# A nanobody against a Capnocytophaga lipocalin-like protein

A histidine stands out among the largely hydrophobic strand residues at this site on the lipocalin-like domain-containing protein of Capnocytophaga canimorsus. We followed a nanobody modelled against that surface. Structures and outcomes alike were computed, and no experiment backs them.

Target sequence: MNKLTVFIFVLLLGCQKLPSVQKTDLLGVWQLEAIRVGGKAINLSGKPMDLGNCLSQATLTFKENNVKITAYPTAYDCEDSEVIENELPYEIKKNEIILAGKKVHKIIKGKLVMETQRDGLTYLTIYKKVSS

Starting nanobody: EVQLVESGGGLVRAGGSLRLSCAASLRDSFIRVVAMGWFRQDPGKEREFVAAIGMLRGRTSYPDSVKGRFTISKDNARNAVYLQMNNLKPEDTAVYYCAVIVFSFVGQQPEYYWGQGTQVTVSS

Co-folded model of the target and the binder:
Amino acid sequence: MNKLTVFIFVLLLGCQKLPSVQKTDLLGVWQLEAIRVGGKAINLSGKPMDLGNCLSQATLTFKENNVKITAYPTAYDCEDSEVIENELPYEIKKNEIILAGKKVHKIIKGKLVMETQRDGLTYLTIYKKVSS
Amino acid sequence: EVQLVESGGGLVRAGGSLRLSCAASLRDSFIRVVAMGWFRQDPGKEREFVAAIGMLRGRTSYPDSVKGRFTISKDNARNAVYLQMNNLKPEDTAVYYCAVIVFSFVGQQPEYYWGQGTQVTVSS
């Protein structure tokens, strides 16, 4: 059974033997790498307010007590788009990072991963670390 | 999380005017309204884009079918948008839906919400 199969089983079964999150591994900048629905990467194009390439510039910057979230959600053109930012508190509880007491994130094979449910579908939002 | 309240539809004769309104109510301080707009739909057809406005910089977009006749405007204090529809034609008859894009900082993603729709009927 390869590492990919173990990864899928951990996510699908909810059974985790993930190590505790160390703050030093979390601190820094994480960039949106992928959003997956049902195992397929999602493309948000096809709407007049398409967020296409601008989502790839979205970042999470973890600081000591807060995370800064930077995004370009109204991008008609990323160069001419509006940037929005906010800071949220987070907590680390063992293998979980909890944003604003609501959204659980985990570090899985060096990626920051969040699972959400919307309209009966499971979304995976995946970030890669780009600086400490 | 987001509720949309639409108003302003009705019956009007060709050449007339109507003004549609839509306001977004937010229940969460970690949500930002980033764009609002209008779509319209005839029964049995796909929704057609009508107008959009960016809520921060105020950039507008219209298809050729309404350009010069329809004007979208915003009120950031109310999270509201307005569609002024002038020189209405029978082909403008449709259910008009308000749409909003918000960014959820907690969810780290855009979310899309639709109003219930308001009927616009243009008689010849």

Numbering runs sequentially along each chain, without an antibody scheme. At the start, the nanobody's Gln108 in CDR3 hydrogen-bonded to that histidine, target His105, and to Tyr127. Nearby, binder Phe103 and Phe105 lay against target Ile84, while CDR2 faced the acidic Asp80 and Glu82.

## 1. F30Y + R57S

The modelled interaction got stronger with F30Y + R57S. In CDR1, Tyr30 kept phenylalanine's contact with target Leu88 and also reached Ala100. In CDR2, arginine had rested against target Asp80 and Glu82, whereas Ser57 hydrogen-bonded to Glu82, including through the backbone. A short polar side chain may suit this loop, though either change could explain the gain. This mutant became the working design.

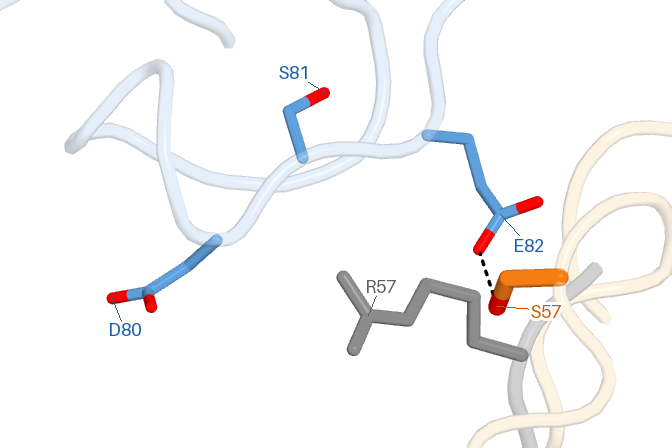
R57S beside target Asp80, Ser81 and Glu82, with the old side chain gray, the new one orange and target residues blue. These views use one predicted model apiece and draw its polar contacts as dashes; the discussion ignores those that don't recur across predictions.

## 2. R32F + V106G

R32F + V106G was expected to reduce affinity sharply. Arg32 in CDR1 had touched target Ile84 and hydrogen-bonded to the Glu85 backbone, while Val106 in CDR3 had leaned on target Lys102 and Lys103. Phenylalanine cannot donate that bond, and glycine has no side chain to pack. No reliable pose emerged.

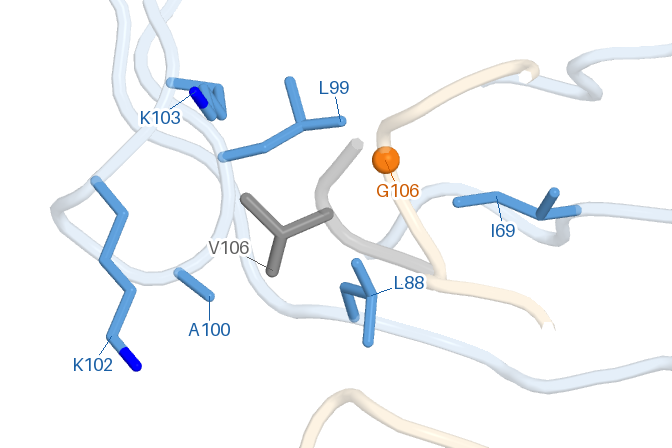
V106G, laid onto the earlier pose, near target Leu88, Lys102 and Lys103.

## 3. R59I + F103N

R59I + F103N underperformed badly in silico. Arg59 in CDR2 had hydrogen-bonded to the backbone of target Asp80, and Phe103 had covered target Ala71, Pro73 and Ile84. The mutant could not be placed with confidence, perhaps because it lost a donor, a hydrophobic anchor or both.

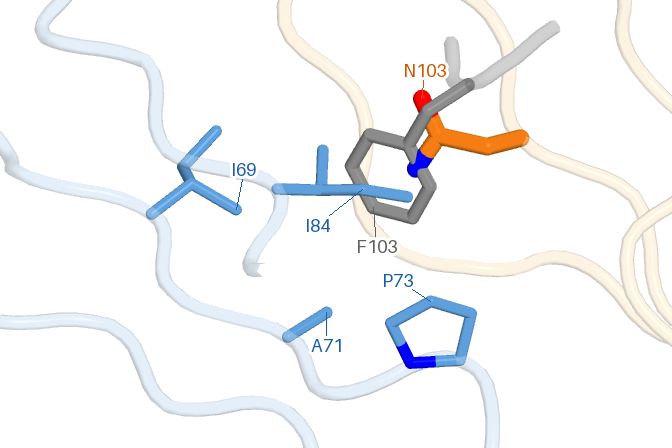
F103N near target Ile69, Ala71, Pro73 and Ile84.

## 4. V34G

V34G alone was predicted to be very harmful. Val34 in CDR1 had nestled against target Pro73, Thr74 and Ile84, and glycine left no convincing pose. Removing the side chain probably emptied a snug space and may also have loosened the loop.

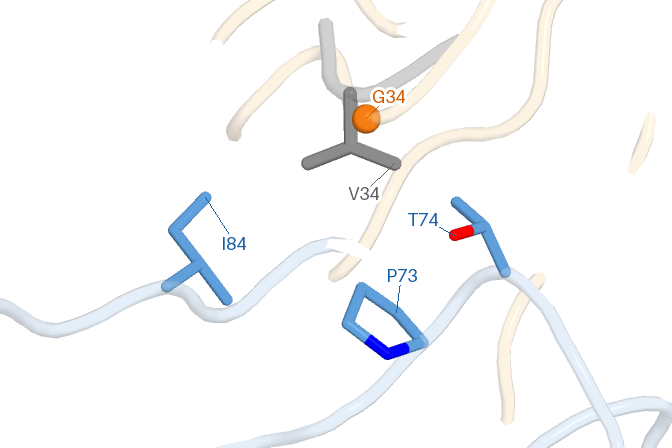
V34G, laid onto the earlier pose, near target Pro73, Thr74 and Ile84.

## 5. R32L + V34H

We could expect a much weaker binder from R32L + V34H. Leucine could not replace Arg32's hydrogen bond to target Glu85, and histidine brought a larger, polar ring to valine's place by target Pro73. With no dependable pose, either explanation remained an inference.

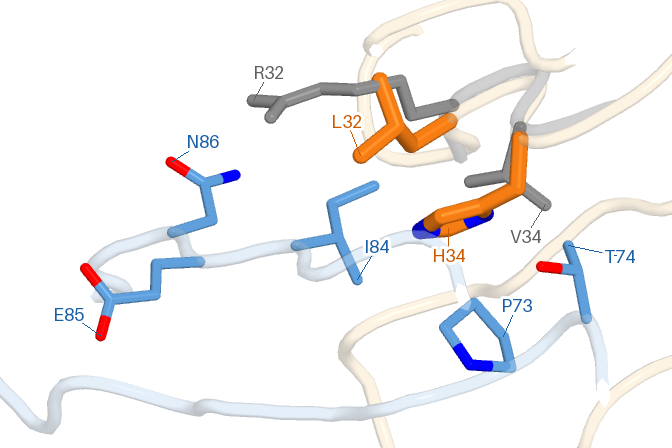
V34H and R32L, laid onto the earlier pose, near target Pro73, Thr74, Ile84 and Glu85.

## 6. V34I + L56I

V34I + L56I was predicted to be harmless, with no gain. Ile34 kept target Pro73 but lost Thr74 and Ile84. In CDR2, Ile56 still touched target Glu82 but gave up leucine's backbone hydrogen bond to it and the contact with Ile84. The pose shifted, and binder Ser57 lost its bonds to Glu82, while Ser29 gained a backbone bond to target Asn86 that may have compensated. The working design stayed unchanged.

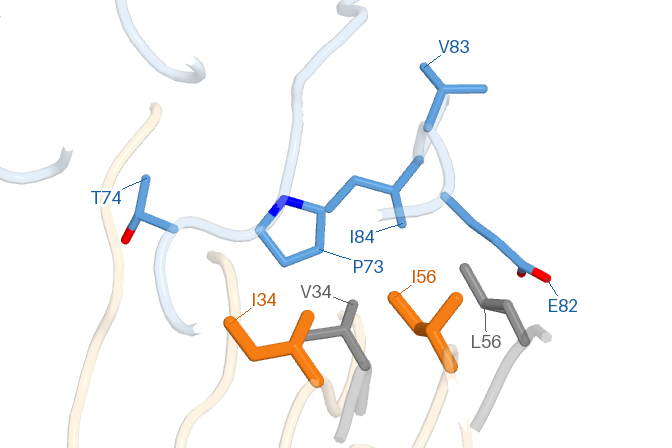
V34I and L56I near target Pro73, Thr74, Glu82 and Ile84.

## 7. V106A

With V106A, the modelled interaction got far weaker, and no trustworthy pose remained. Lysine side chains have long hydrocarbon stems, and valine had rested against target Lys102 and Lys103. Alanine's methyl group was probably too small to do the same.

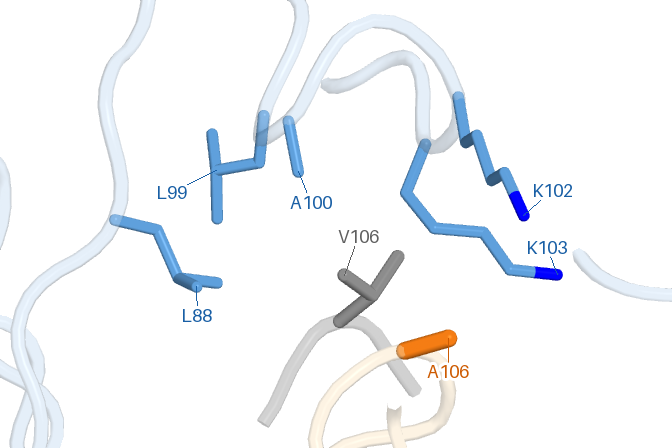
V106A near target Leu99, Lys102 and Lys103.

## 8. V106F

V106F was expected to reduce affinity greatly. The ring kept both target lysines and added Ala100, and the nanobody gained contacts around target Met49 to Leu51. However, binder Phe103 lost target Pro73, and Phe105 lost Leu88. Extra bulk may have unseated these neighbours. Together with the alanine result, this suggested a narrow size preference at position 106.

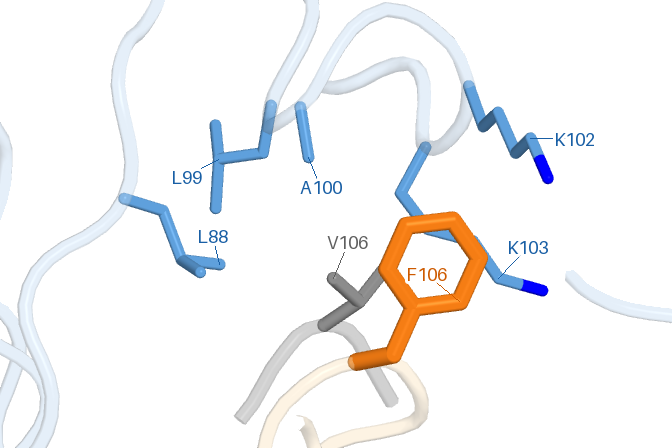
V106F near target Ala100, Lys102 and Lys103.

## 9. R32W + V34Y

R32W + V34Y underperformed by a wide margin in silico. Large aromatics replaced the arginine that had bonded to target Glu85 and the valine that had fitted against Pro73, Thr74 and Ile84. Crowding was a plausible cause, but no credible pose was available to show it.

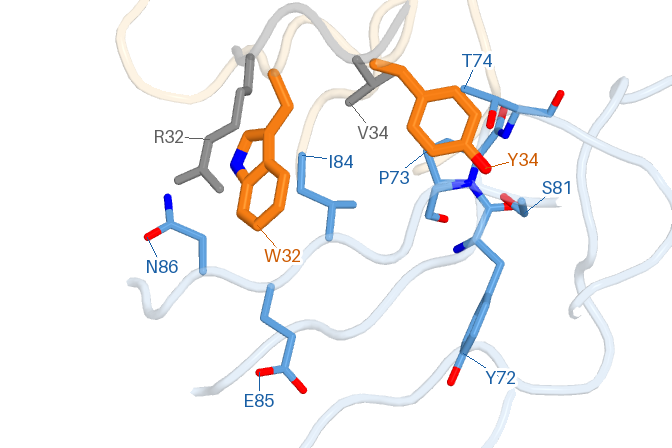
V34Y and R32W, laid onto the earlier pose, near target Pro73, Thr74, Ile84 and Glu85.

## 10. L56I + F105I

The modelled interaction held roughly level with L56I + F105I. Ile56 retained the backbone bond and contact with target Glu82 but lost Ile84. Phe105 had spanned target Ile69, Ile84, Glu85, Asn86 and Leu88, whereas isoleucine reached only Asn86 and Leu88. The ring's broad coverage therefore seemed dispensable, but the mutant was not carried forward.

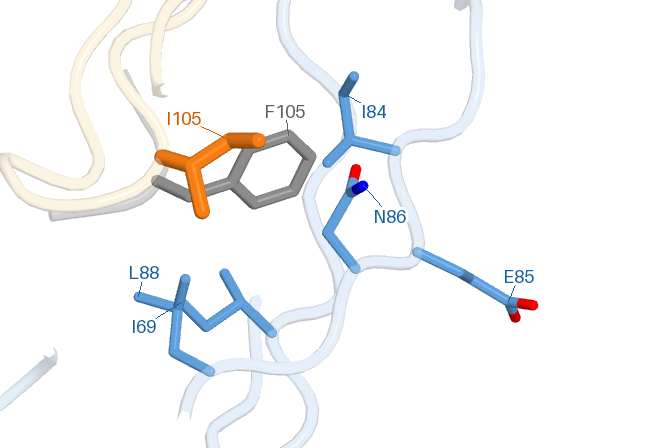
F105I near target Ile69, Ile84, Asn86 and Leu88.

## 11. F105L + E111Y

F105L + E111Y outperformed the working design in silico and replaced it. Leu105 kept target Ile69, Asn86 and Leu88 while releasing Ile84 and Glu85. Further along CDR3, Glu111 had made no steady contact, but Tyr111 lay against target Arg118, and aromatic rings often pair well with arginine. Binder Pro110 also reached target Pro73. Neither change could be credited alone.

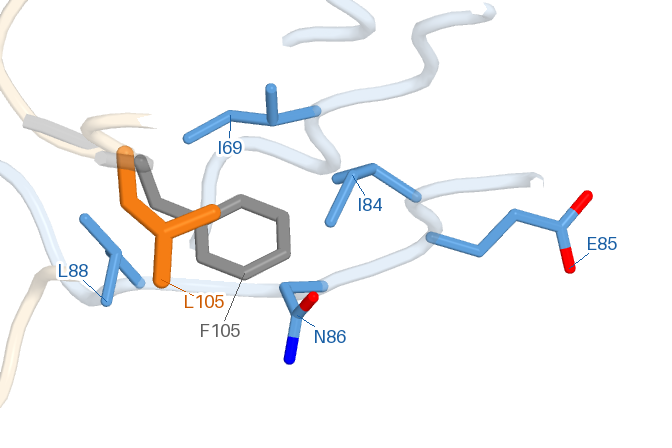
F105L near target Ile69, Asn86 and Leu88.

## 12. L105I + P110L

L105I + P110L was predicted to be strongly harmful. Ile105 touched only target Asn86, losing Ile69 and Leu88, and Leu110 kept target Leu55 but lost Pro73. The pose moved, and binder Leu56 and Ser57 lost hydrogen bonds to target Glu82. Since Ile105 had been tolerated in another background, losing proline's rigidity may have contributed.

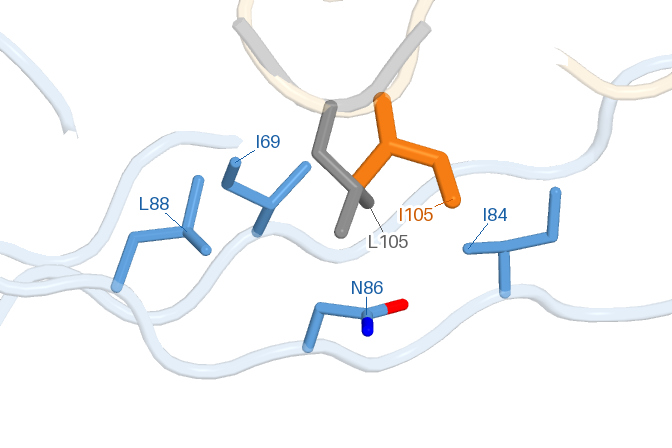
L105I near target Ile69, Asn86 and Leu88.

## 13. L105F + Y112F

The L105F + Y112F mutant was expected to be a far weaker binder. Phe105 regained target Ile84 and Glu85 but lost Leu88. In CDR3, Tyr112 had only grazed target Leu44 and Leu51, whereas Phe112 settled against Met49. Binder Ser57 lost a hydrogen bond to target Glu82, and Arg59 traded its Asp80 backbone bond for a salt bridge with Asp77. This disturbance of CDR2 may have outweighed the new contacts.

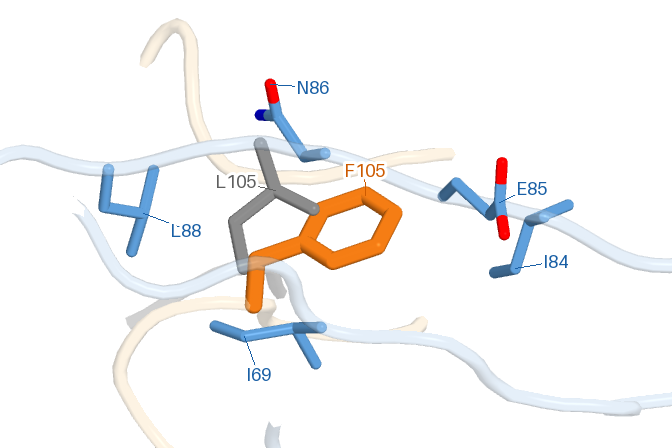
L105F near target Ile69, Ile84, Glu85 and Leu88.

## 14. L56Y + Y111D

The modelled interaction got weaker with L56Y + Y111D. Tyr56 kept the backbone bond to target Glu82, but its packing moved from Glu82 to Ile84. Asp111 formed a salt bridge with target Arg118, and binder Pro110 lost Pro73. An exposed charge pair may be worth less here than an aromatic face, although the change at 56 could equally have been responsible.

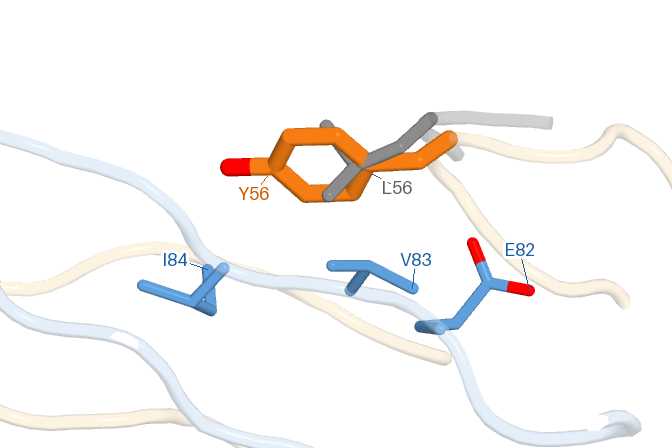
L56Y near target Glu82, Val83 and Ile84.

## 15. G107D

G107D was expected to enhance affinity. Gly107 in CDR3 had merely brushed target Met114, whereas aspartate formed a salt bridge with target Lys103. Binder Tyr30 also gained target Lys102, while Pro110 lost Pro73. The gain belonged to this single change, probably because it added a complementary charge without sacrificing an existing side chain. It became the working design.

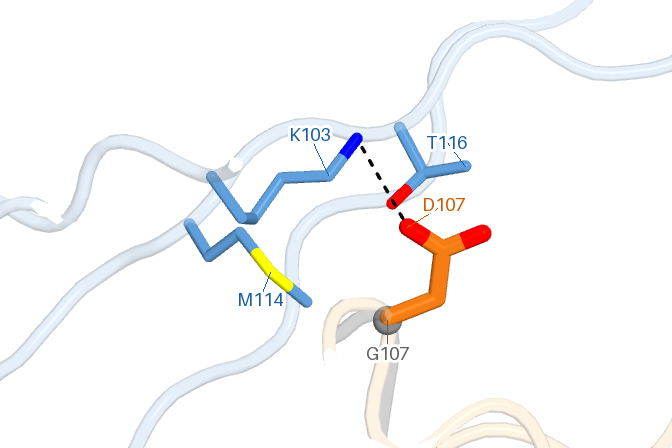
G107D near target Lys103, Met114 and Thr116.

## 16. R32Q + L105F

R32Q + L105F underperformed in silico. Gln32 scarcely reached target Ile84, against which arginine had rested. Phe105 kept leucine's partners and added target Ile84 and Glu85, but binder Tyr30 lost target Lys102, and Met55 lost a backbone bond to Glu82. Wider coverage at 105 again came without a gain, though the shorter residue at 32 may have been the cause.

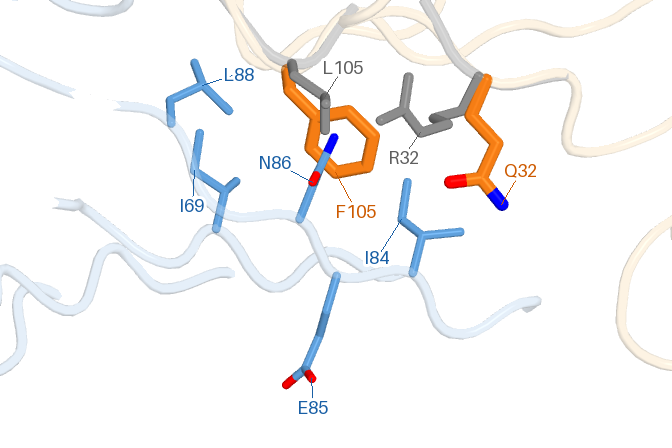
L105F and R32Q near target Ile69, Ile84, Glu85 and Leu88.

## What the target wants

The best design was mutant 15, carrying F30Y + R57S + F105L + G107D + E111Y. It was expected to be a much stronger binder than the starting nanobody, with moderate confidence in the modelled interface.

Final nanobody: EVQLVESGGGLVRAGGSLRLSCAASLRDSYIRVVAMGWFRQDPGKEREFVAAIGMLSGRTSYPDSVKGRFTISKDNARNAVYLQMNNLKPEDTAVYYCAVIVFSLVDQQPYYYWGQGTQVTVSS

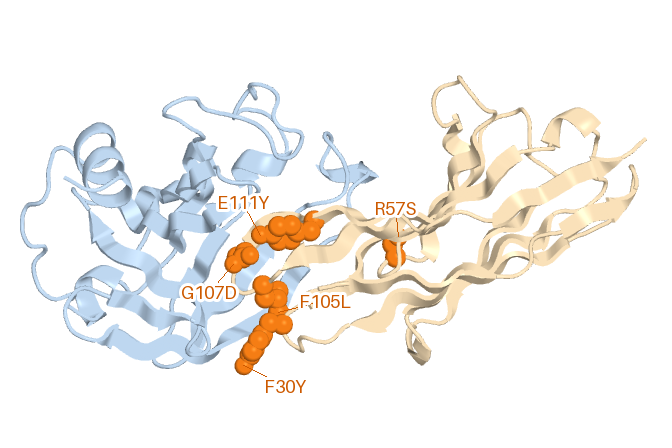
The final complex, with the target pale blue, the binder pale orange and side chains that differ from the start as orange spheres.

The predictions favored hydrophobic side chains of well-matched size. Binder Val34 and Phe103 covered target Pro73 and Ile84, Leu105 met Ile69 and Leu88, and Val106 leaned on Lys102. Aromatics sat at the edges, with binder Tyr30 by target Leu88 and Tyr111 against Arg118.

They also favored an acid at binder position 107 for target Lys103, and CDR2 hydrogen bonds from positions 55 to 57 to target Glu82 and from Arg59 to the Asp80 backbone. Binder Gln108 bonded to target His105 and Tyr127, and Gln109 to Arg118, though neither glutamine was varied.

The clearest things to avoid were stripping the side chain from binder position 34 and either shrinking Val106 or making it aromatic. Replacing Arg32, Arg59, Phe103, Pro110 or Tyr112 also fared poorly, but only in paired changes, so those warnings were less certain.